# Changing a minibinder against the HigB toxin

The surface that this binder covered on its target, a bacterial HigB family toxin from a type II toxin-antitoxin system, consisted largely of strands, with helices and loops at the margins. It combined leucine, isoleucine, tyrosine and histidine side chains with positively charged lysines and arginines.

Target sequence: MLYYLPMHILSKKALETFWLKHSVAKSPLEVWYRLVSTSRFDTFTDVKKTFNSADYFCPYTIFDVGGNNFRVITIIHYNRQKLYIREVFTHAEYNRWNKTHRRNKL

Starting sequence of the 78-residue minibinder: QEFTQQPAFYLDAPWEHHGPEELWKVHPEYAGMSLEELIAYFKKNPKDYKKFDEKLDKYEDEQLRKEQAEERGEKPNQ

Backbone model:
């Protein structure tokens, strides 16, 4: 019986779908999944202690995975320790997404 | 940091992840309501949001248990 809950990722399927198309992403995404799913993060500051390159762009927490090659766009609910994967992108896909979302932030 | 004051009250991410049909199956009393309608309703009805959130949390935990069991049973060469 566990008295603390590590981060619950919804869901690994999003990662699997991505690395079926981008096989070089599998290893770094599996490492990311294992680190996150065995950790507890209470705030974004806690996330940055483990993932120094993580970025916050409300409401998103954005992880840089495999060096600068891949991005995992998430929303984290710290009170329930739930992490929702919104997108998994190559660098080029992230640049397009980021450009669109900067425009819509106005 | 704006985590504890998120205006969507944790609805945006589960809405996008599950989709409206799945959420309506979990909460049939809200079937047919859009995300925007649900957010507006729960801002005015926090006790109903609390019940909604607790039921969703249990549903998501059950999904994790099933996912982990399938991975252990379906991947013999790990």
């Amino acid at each position: 019986m566990l008295y603390y809950l590590p981060m619950h990722i919804l869901s690994k399927k999003a990662l699997e779908t991505f690395w079926l198309k981008h096989s070089v992403a599998k290893s770094p995404l599996e490492v990311w999944y294992r680190l996150v799913s065995t950790s507890r993060f209470d705030t974004f500051t806690d996330v940055k202690k483990t993932f120094n390159s993580a970025d916050y762009f409300c409401p998103y927490t954005i992880f840089d995975v495999g060096g600068n090659n891949f991005r995992v766009i998430t929303i984290i609910h710290y009170n329930r320790q739930k992490l929702y994967i919104r997108e998994v992108f190559t660098h080029a896909e992230y640049n397009r997404w980021n450009k669109t979302h900067r425009r819509n932030k106005l | 940091q704006e985590f504890t004051q998120q205006p969507a009250f944790y609805l945006d991410a589960p809405w996008e992840h599950h989709g409206p049909e799945e959420l309506w199956k979990v909460h049939p009393e809200y079937a047919g309501m859009s995300l925007e309608e649900l957010i507006a309703y729960f801002k005015k009805n926090p006790k109903d949001y609390k019940k909604f959130d607790e039921k969703l949390d249990k549903y998501e935990d059950e999904q994790l248990r099933k996912e982990q069991a399938e991975e252990r049973g379906e991947k013999p060469n790990q």

Every structure and binding outcome described here was computed rather than measured.

Two binder helices formed the starting interface. Helix 1 lay across the target's Leu10, Ile75, His77, Tyr84 and Arg86, while helix 4 ran past the target's Arg80, Lys82, Tyr84, His8 and Lys12. Each variant was built from the best design so far, called the working design, and compared with it.

## E71R

The binder's Glu71, in helix 4, formed a salt bridge with target Lys12 but also sat near the negative charge of target Glu16. With E71R, the binder was predicted to bind less avidly than the working design.

Arg71 paired with target Glu16 and rested against target Lys12, bringing two positive charges together. The reversal exchanged one attraction and one repulsion for another pair, apparently on poorer terms. Glu71 stayed.

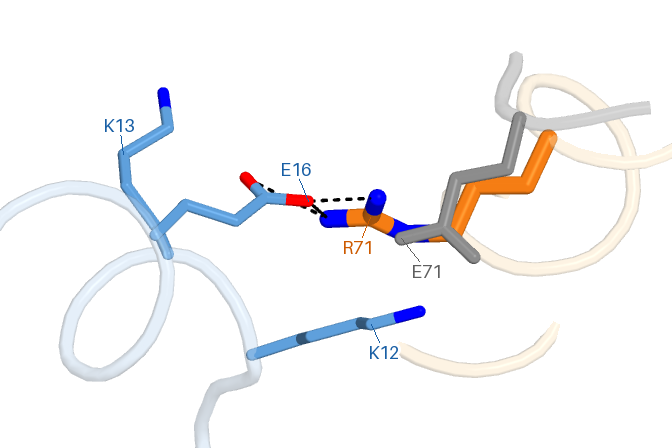
E71R beside target Lys12, Lys13 and Glu16, with the old side chain in gray, the new one in orange and target residues in blue. These views use one predicted model apiece and draw its polar contacts as dashes; a bond that most other predictions lack is treated as absent in the text.

## D12E, P14L and H17F

In binder helix 1, Asp12 formed a salt bridge with target Arg86, Pro14 touched target Tyr84, and His17 lay against target Leu10 and Tyr84. When all three were changed, predicted affinity went down.

Glu12 made no steady contact, Leu14 still touched the tyrosine, and Phe17 added target Ser11 to the histidine's partners. Binder Tyr10 also reached target Ile75. The lost salt bridge or the added bulk may have outweighed these gains, but no single change could be blamed, and none was kept.

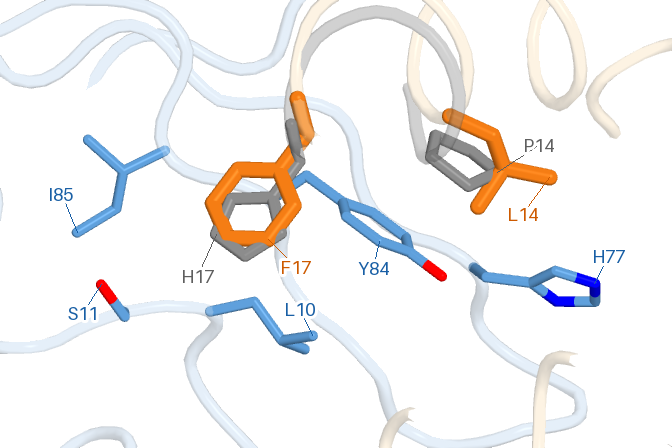
H17F and P14L with target Leu10, Ser11, His77, Tyr84 and Ile85.

## Q1L, A13V and E71W

The binder's Gln1 sat in a loop without a regular partner, Ala13 in helix 1 nestled against target Ile75 and Tyr84, and Glu71 paired with target Lys12. Together, Q1L, A13V and E71W were expected to weaken binding greatly.

The binder could no longer be placed reliably on the target, so there were no new contacts to interpret. Crowding at position 13 and removal of the charge at 71 were both plausible causes. The variant was dropped.

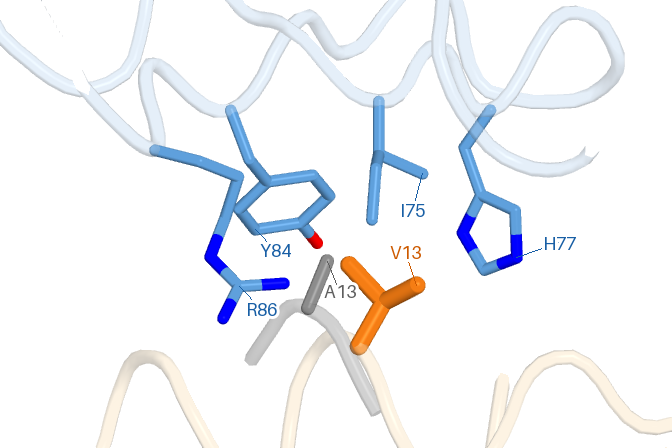
A13V with target Ile75, His77, Tyr84 and Arg86.

## A13Y

This variant altered only binder Ala13, whose methyl group met target Ile75 and Tyr84. In the model, A13Y appeared to leave the binder far worse at binding the target.

No dependable bound arrangement emerged. When a side chain as short as alanine already touches the target, there is often little space beyond it, and a tyrosine ring probably kept helix 1 from seating. Ala13 was retained.

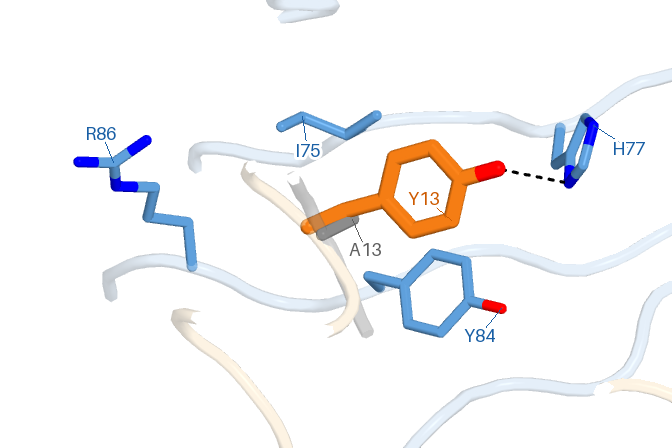
A13Y with target Ile75, His77, Tyr84 and Arg86.

## L64M

Leu64, in binder helix 4, leaned on target His8. The L64M variant's computed binding was weaker than that of the working design.

Met64 still touched the histidine, but the salt bridge between binder Asp12 and target Arg86 disappeared. Flexible methionine may have braced the binder less well than branched leucine, although the contacts did not explain that distant loss. Leu64 stayed.

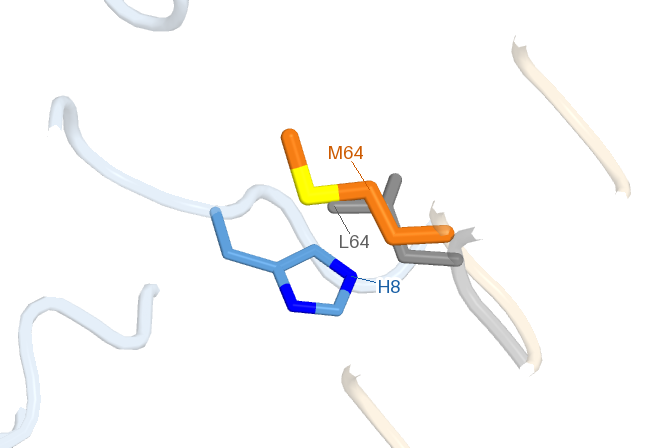
L64M beside target His8.

## P14A

The binder's Pro14 sat within helix 1, against target Tyr84. With P14A, the binder was predicted to bind more avidly than the working design.

Ala14 kept the tyrosine contact, and the binder shifted on the target. Binder Tyr10 reached target Ile75, and binder Glu16 gained a salt bridge with target Arg86, though it also approached the like charge of target Glu87. Binder Glu71 lost its pairing with target Lys12. Proline lacks the backbone hydrogen that helices use for hydrogen bonding, so a small, helix-friendly alanine may have let this segment settle more comfortably. P14A entered the working design.

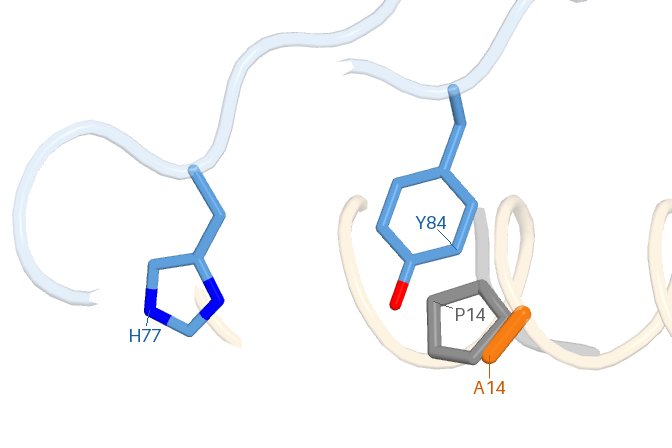
P14A with target His77 and Tyr84.

## Y10L, A13V and E16Y

Along binder helix 1, Tyr10 now touched target Ile75 and His77, Ala13 met target Ile75 and Tyr84, and Glu16 paired with target Arg86. Changing the three together lowered predicted affinity.

Leu10 held only the histidine, Val13 kept both of alanine's partners, and Tyr16 lay against the arginine without a salt bridge. Binder Asp12 lost its bridge too, and binder Ala14 and His17 each gave up a contact. Gains elsewhere, including a hydrogen bond from binder Glu67 to the backbone of target Lys12, evidently did not make up for what looked like a looser helix 1. All three changes were discarded.

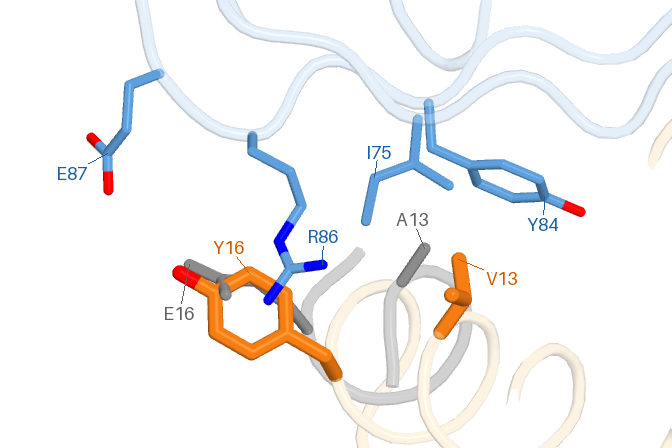
A13V and E16Y with target Ile75, Tyr84, Arg86 and Glu87.

## D53T

Asp53, in binder helix 4, formed a salt bridge with target Arg80. D53T was expected to weaken binding sharply.

Thr53 touched the arginine but could not complement its charge. Binder Asp57 also lost a backbone hydrogen bond with target Lys82, and binder His17 parted from target Ser11. Although binder Tyr10 gained a hydrogen bond to the backbone of target Ile76 and binder Glu71 recovered its salt bridge, the negative charge at 53 seemed to matter more. The change was rejected.

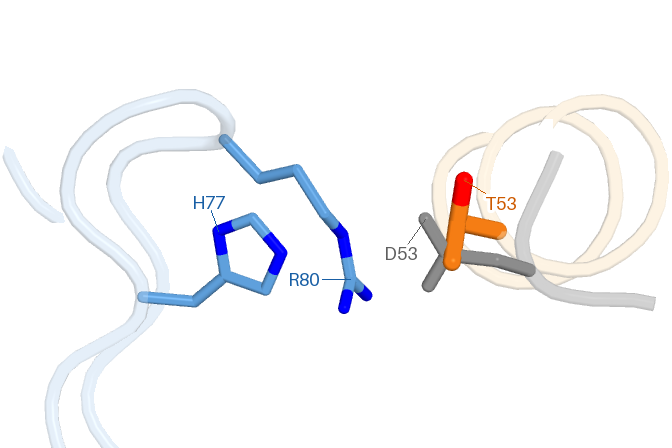
D53T with target His77 and Arg80.

## F9D

Phe9, in binder helix 1, rested on the target loop residues Cys58 and Pro59. As modelled, F9D left the binder no better or worse at binding.

Asp9 touched only the proline. That so drastic a chemical change made little difference suggested that the ring contributed little here. The working design kept Phe9.

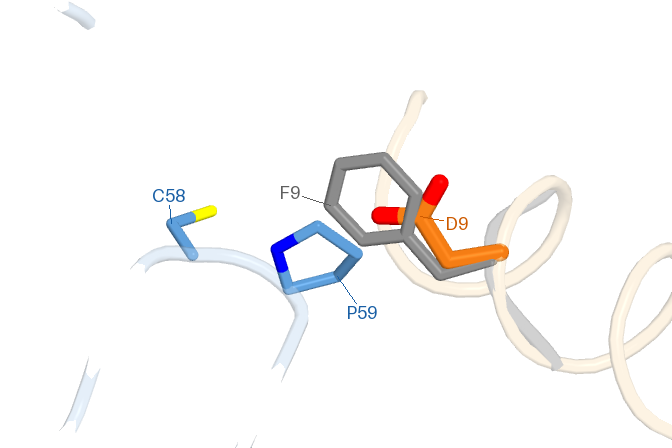
F9D beside target Cys58 and Pro59.

## E16H, D53E and L56K

Binder Glu16 paired with target Arg86 while lying near target Glu87. In binder helix 4, Asp53 paired with target Arg80, and Leu56 had no lasting target contact. The variant with E16H, D53E and L56K showed stronger predicted binding than the working design.

His16 stayed against target Arg86, giving up the salt bridge but escaping the neighboring repulsion. The longer Glu53 preserved its salt bridge and added a hydrogen bond to target His77, while Lys56 hydrogen-bonded to target Tyr84. Binder Glu71 regained target Lys12, whereas binder Asp57 traded its polar bonds with target Lys82 for simple contact. Any of the three changes could have supplied the benefit, and all were carried forward.

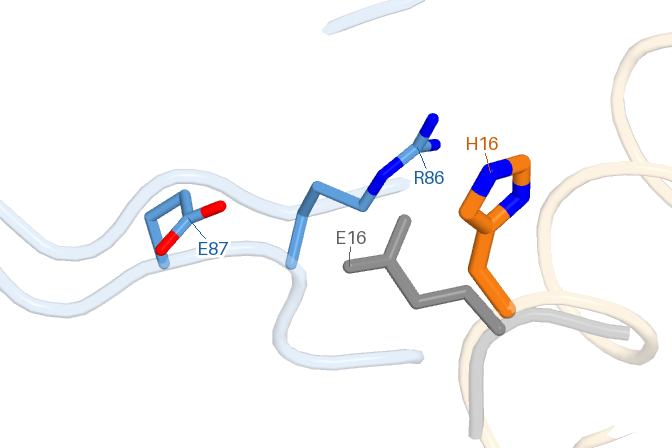
E16H with target Arg86 and Glu87.

## A14K, E54R and D61L

Binder Ala14 now only grazed target Tyr84. In binder helix 4, Glu54 brushed target Arg80, and Asp61 formed a salt bridge with target Lys82. With A14K, E54R and D61L, the binder was predicted to bind far less avidly than the working design.

The model found no trustworthy placement for it. Removing two acids and adding two bases probably suited this positively charged surface poorly, though the individual effects could not be separated. The variant was set aside.

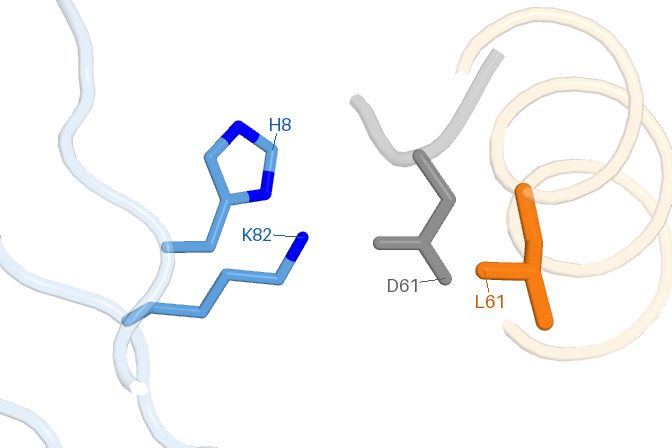
D61L, laid onto the earlier design's pose, with target His8 and Lys82.

## H17L

His17, in binder helix 1, contacted target Leu10, Ser11 and Tyr84. Predicted affinity fell steeply with H17L.

Leu17 kept the leucine and tyrosine contacts but missed the serine, a small visible loss for so large an effect. Histidine's flat, polar ring may have fitted this partly polar site better than a purely hydrophobic group. That reading also agreed with the earlier variant containing H17F. His17 stayed.

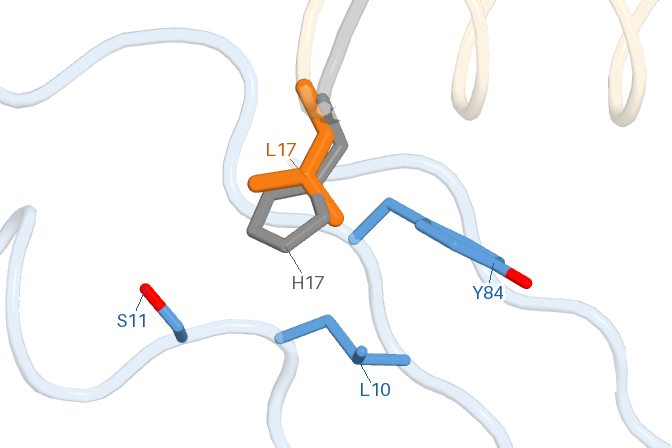
H17L with target Leu10, Ser11 and Tyr84.

## D12E

Binder Asp12, the salt-bridge partner of target Arg86, was now lengthened by one carbon with no accompanying changes. D12E was expected to leave binding essentially as it was.

Glu12 made the same bridge, so in this setting either acid seemed able to reach the flexible arginine. This hinted that the earlier variant containing D12E had suffered from its other changes, although the working design had since altered. Asp12 was kept.

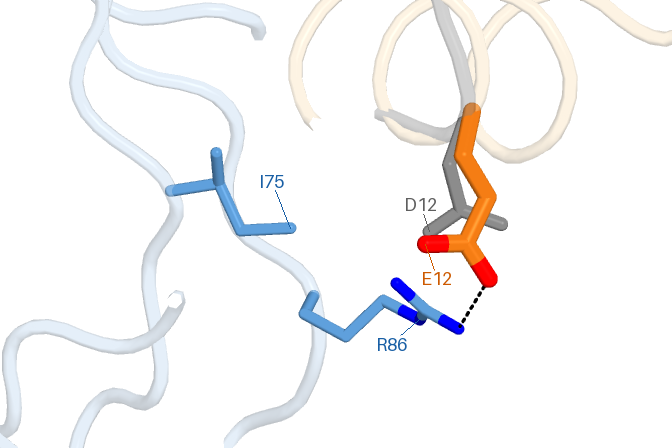
D12E with target Ile75 and Arg86.

## P7S

Pro7, early in binder helix 1, made no consistent contact with the target. In the model, P7S appeared to leave the binder better at binding.

Ser7 had no steady partner either, and binder Glu53 ceased to lie closely against target Arg80, so the contacts did not explain the gain. Removing the proline may have relaxed the start of the helix. P7S joined the working design.

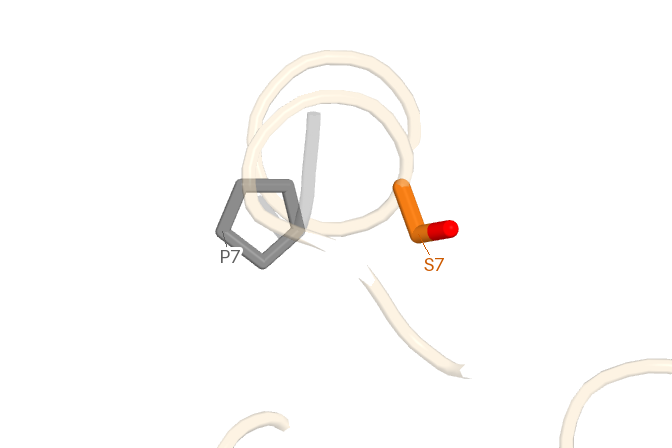
P7S, with no target residue near enough to be drawn.

## A14P, H16E and D57S

Binder Ala14 touched target Tyr84, and binder His16 touched target Arg86. Asp57, in binder helix 4, paired with target Arg80 and lay against target Lys82. The variant combining A14P, H16E and D57S had far weaker computed binding than the working design.

Its position on the target was too uncertain to read. Restoring proline undid a change that had been favorable alone, glutamate may have revived the repulsion from target Glu87, and serine could not form a salt bridge. Their shares in the loss were unknown, and none was adopted.

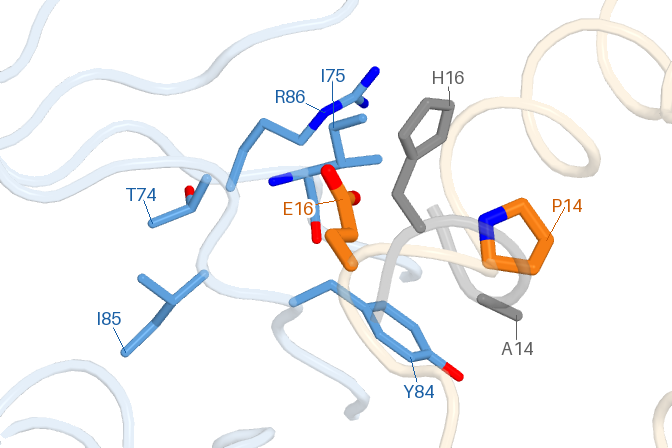
H16E and A14P, laid onto the earlier design's pose, with target Thr74, Ile75, Tyr84, Ile85 and Arg86.

## E60Y

Glu60, in binder helix 4, rested against target Leu10 and Tyr84, hydrogen-bonded to that tyrosine and formed a salt bridge with target Lys82. The binder with E60Y was predicted to bind much less avidly than the working design.

Tyr60 touched target His8, Leu10 and Tyr84 but made neither polar bond, and binder Phe9 slipped away from target Cys58. Broader contact was apparently no substitute for a well-placed carboxylate. Glu60 remained.

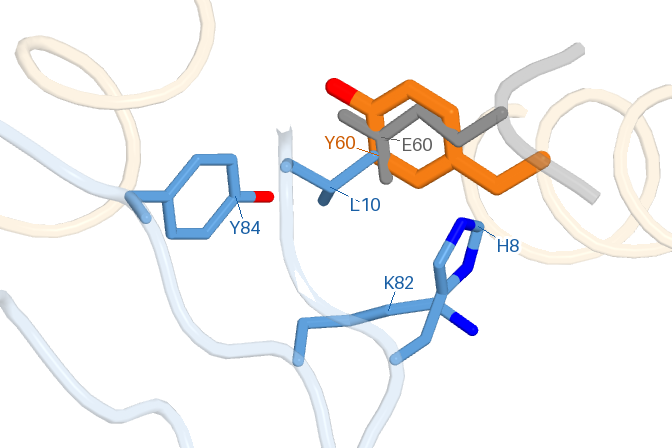
E60Y with target His8, Leu10, Lys82 and Tyr84.

## A14Q

This variant replaced only binder Ala14, which lay against target Tyr84. A14Q brought a large drop in predicted affinity.

Gln14 still touched the tyrosine, and binder Asp57 lost contact with target Lys82, which hardly accounted for the size of the drop. Limited room was a reasonable inference, since alanine had outperformed proline, and the variants carrying leucine or lysine here had also fared poorly, albeit with other changes. Ala14 stayed.

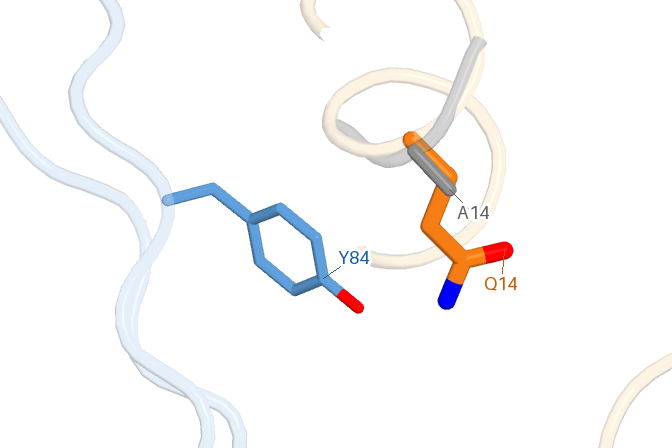
A14Q beside target Tyr84.

## A8K

Ala8, in binder helix 1, had no stable partner on the target. A8K was expected to leave binding about the same.

Lys8 found no partner either, and its length and charge were probably accommodated in solvent. The change was not carried forward.

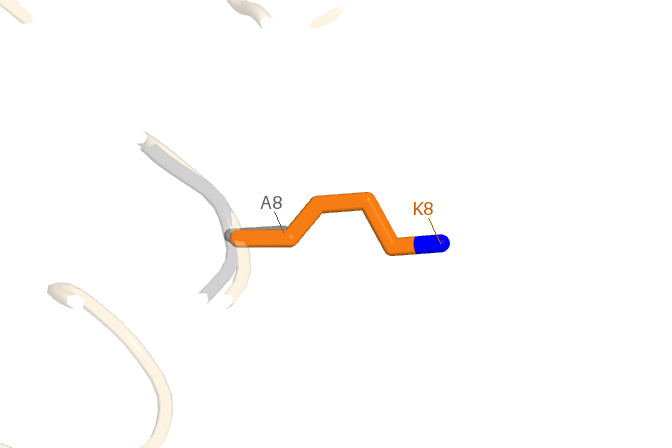
A8K, with no target residue near enough to be drawn.

## The resulting design

The best design overall carried P7S, P14A, E16H, D53E and L56K. Its predicted binding was far better than that of the starting design, and its interface was modelled with confidence.

Final sequence: QEFTQQSAFYLDAAWHHHGPEELWKVHPEYAGMSLEELIAYFKKNPKDYKKFEEKKDKYEDEQLRKEQAEERGEKPNQ

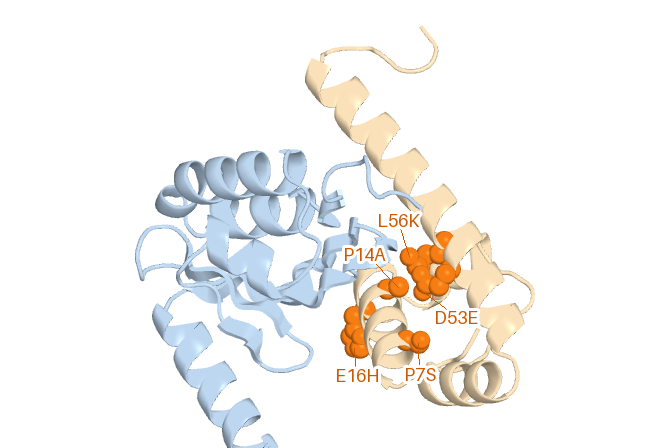
The whole final complex, with the target in pale blue, the binder in pale orange and the side chains that differ from the start as orange spheres.

## What this target wanted from a binder

On binder helix 1, the predictions favored small side chains facing target Ile75 and Tyr84, with alanine at 13 and 14, and histidine at 17 against target Leu10, Ser11 and Tyr84. Binder Tyr10 covered target Ile75 and His77, while either acid at binder position 12 served target Arg86. Serine was preferred to proline at binder position 7, and positions 8 and 9 each tolerated the charged residue tried.

On binder helix 4, they favored acids facing the target's positive charges: Glu60 for target Lys82 and Tyr84, Glu71 for target Lys12, and an acid at 53 near target Arg80, although Glu53 was not among the final design's steady contacts. Leucine at 64 suited target His8 better than methionine. Binder Asp57 and Asp61 supplied further salt bridges, and binder Lys56 and helix 1's His16 belonged to a favorable combination, but none of these four was tested alone.

The predictions argued against bulk at binder positions 13 and 14, proline at 7 or 14, leucine at 17, and giving up the acids of helix 4, even when the replacement touched more of the target.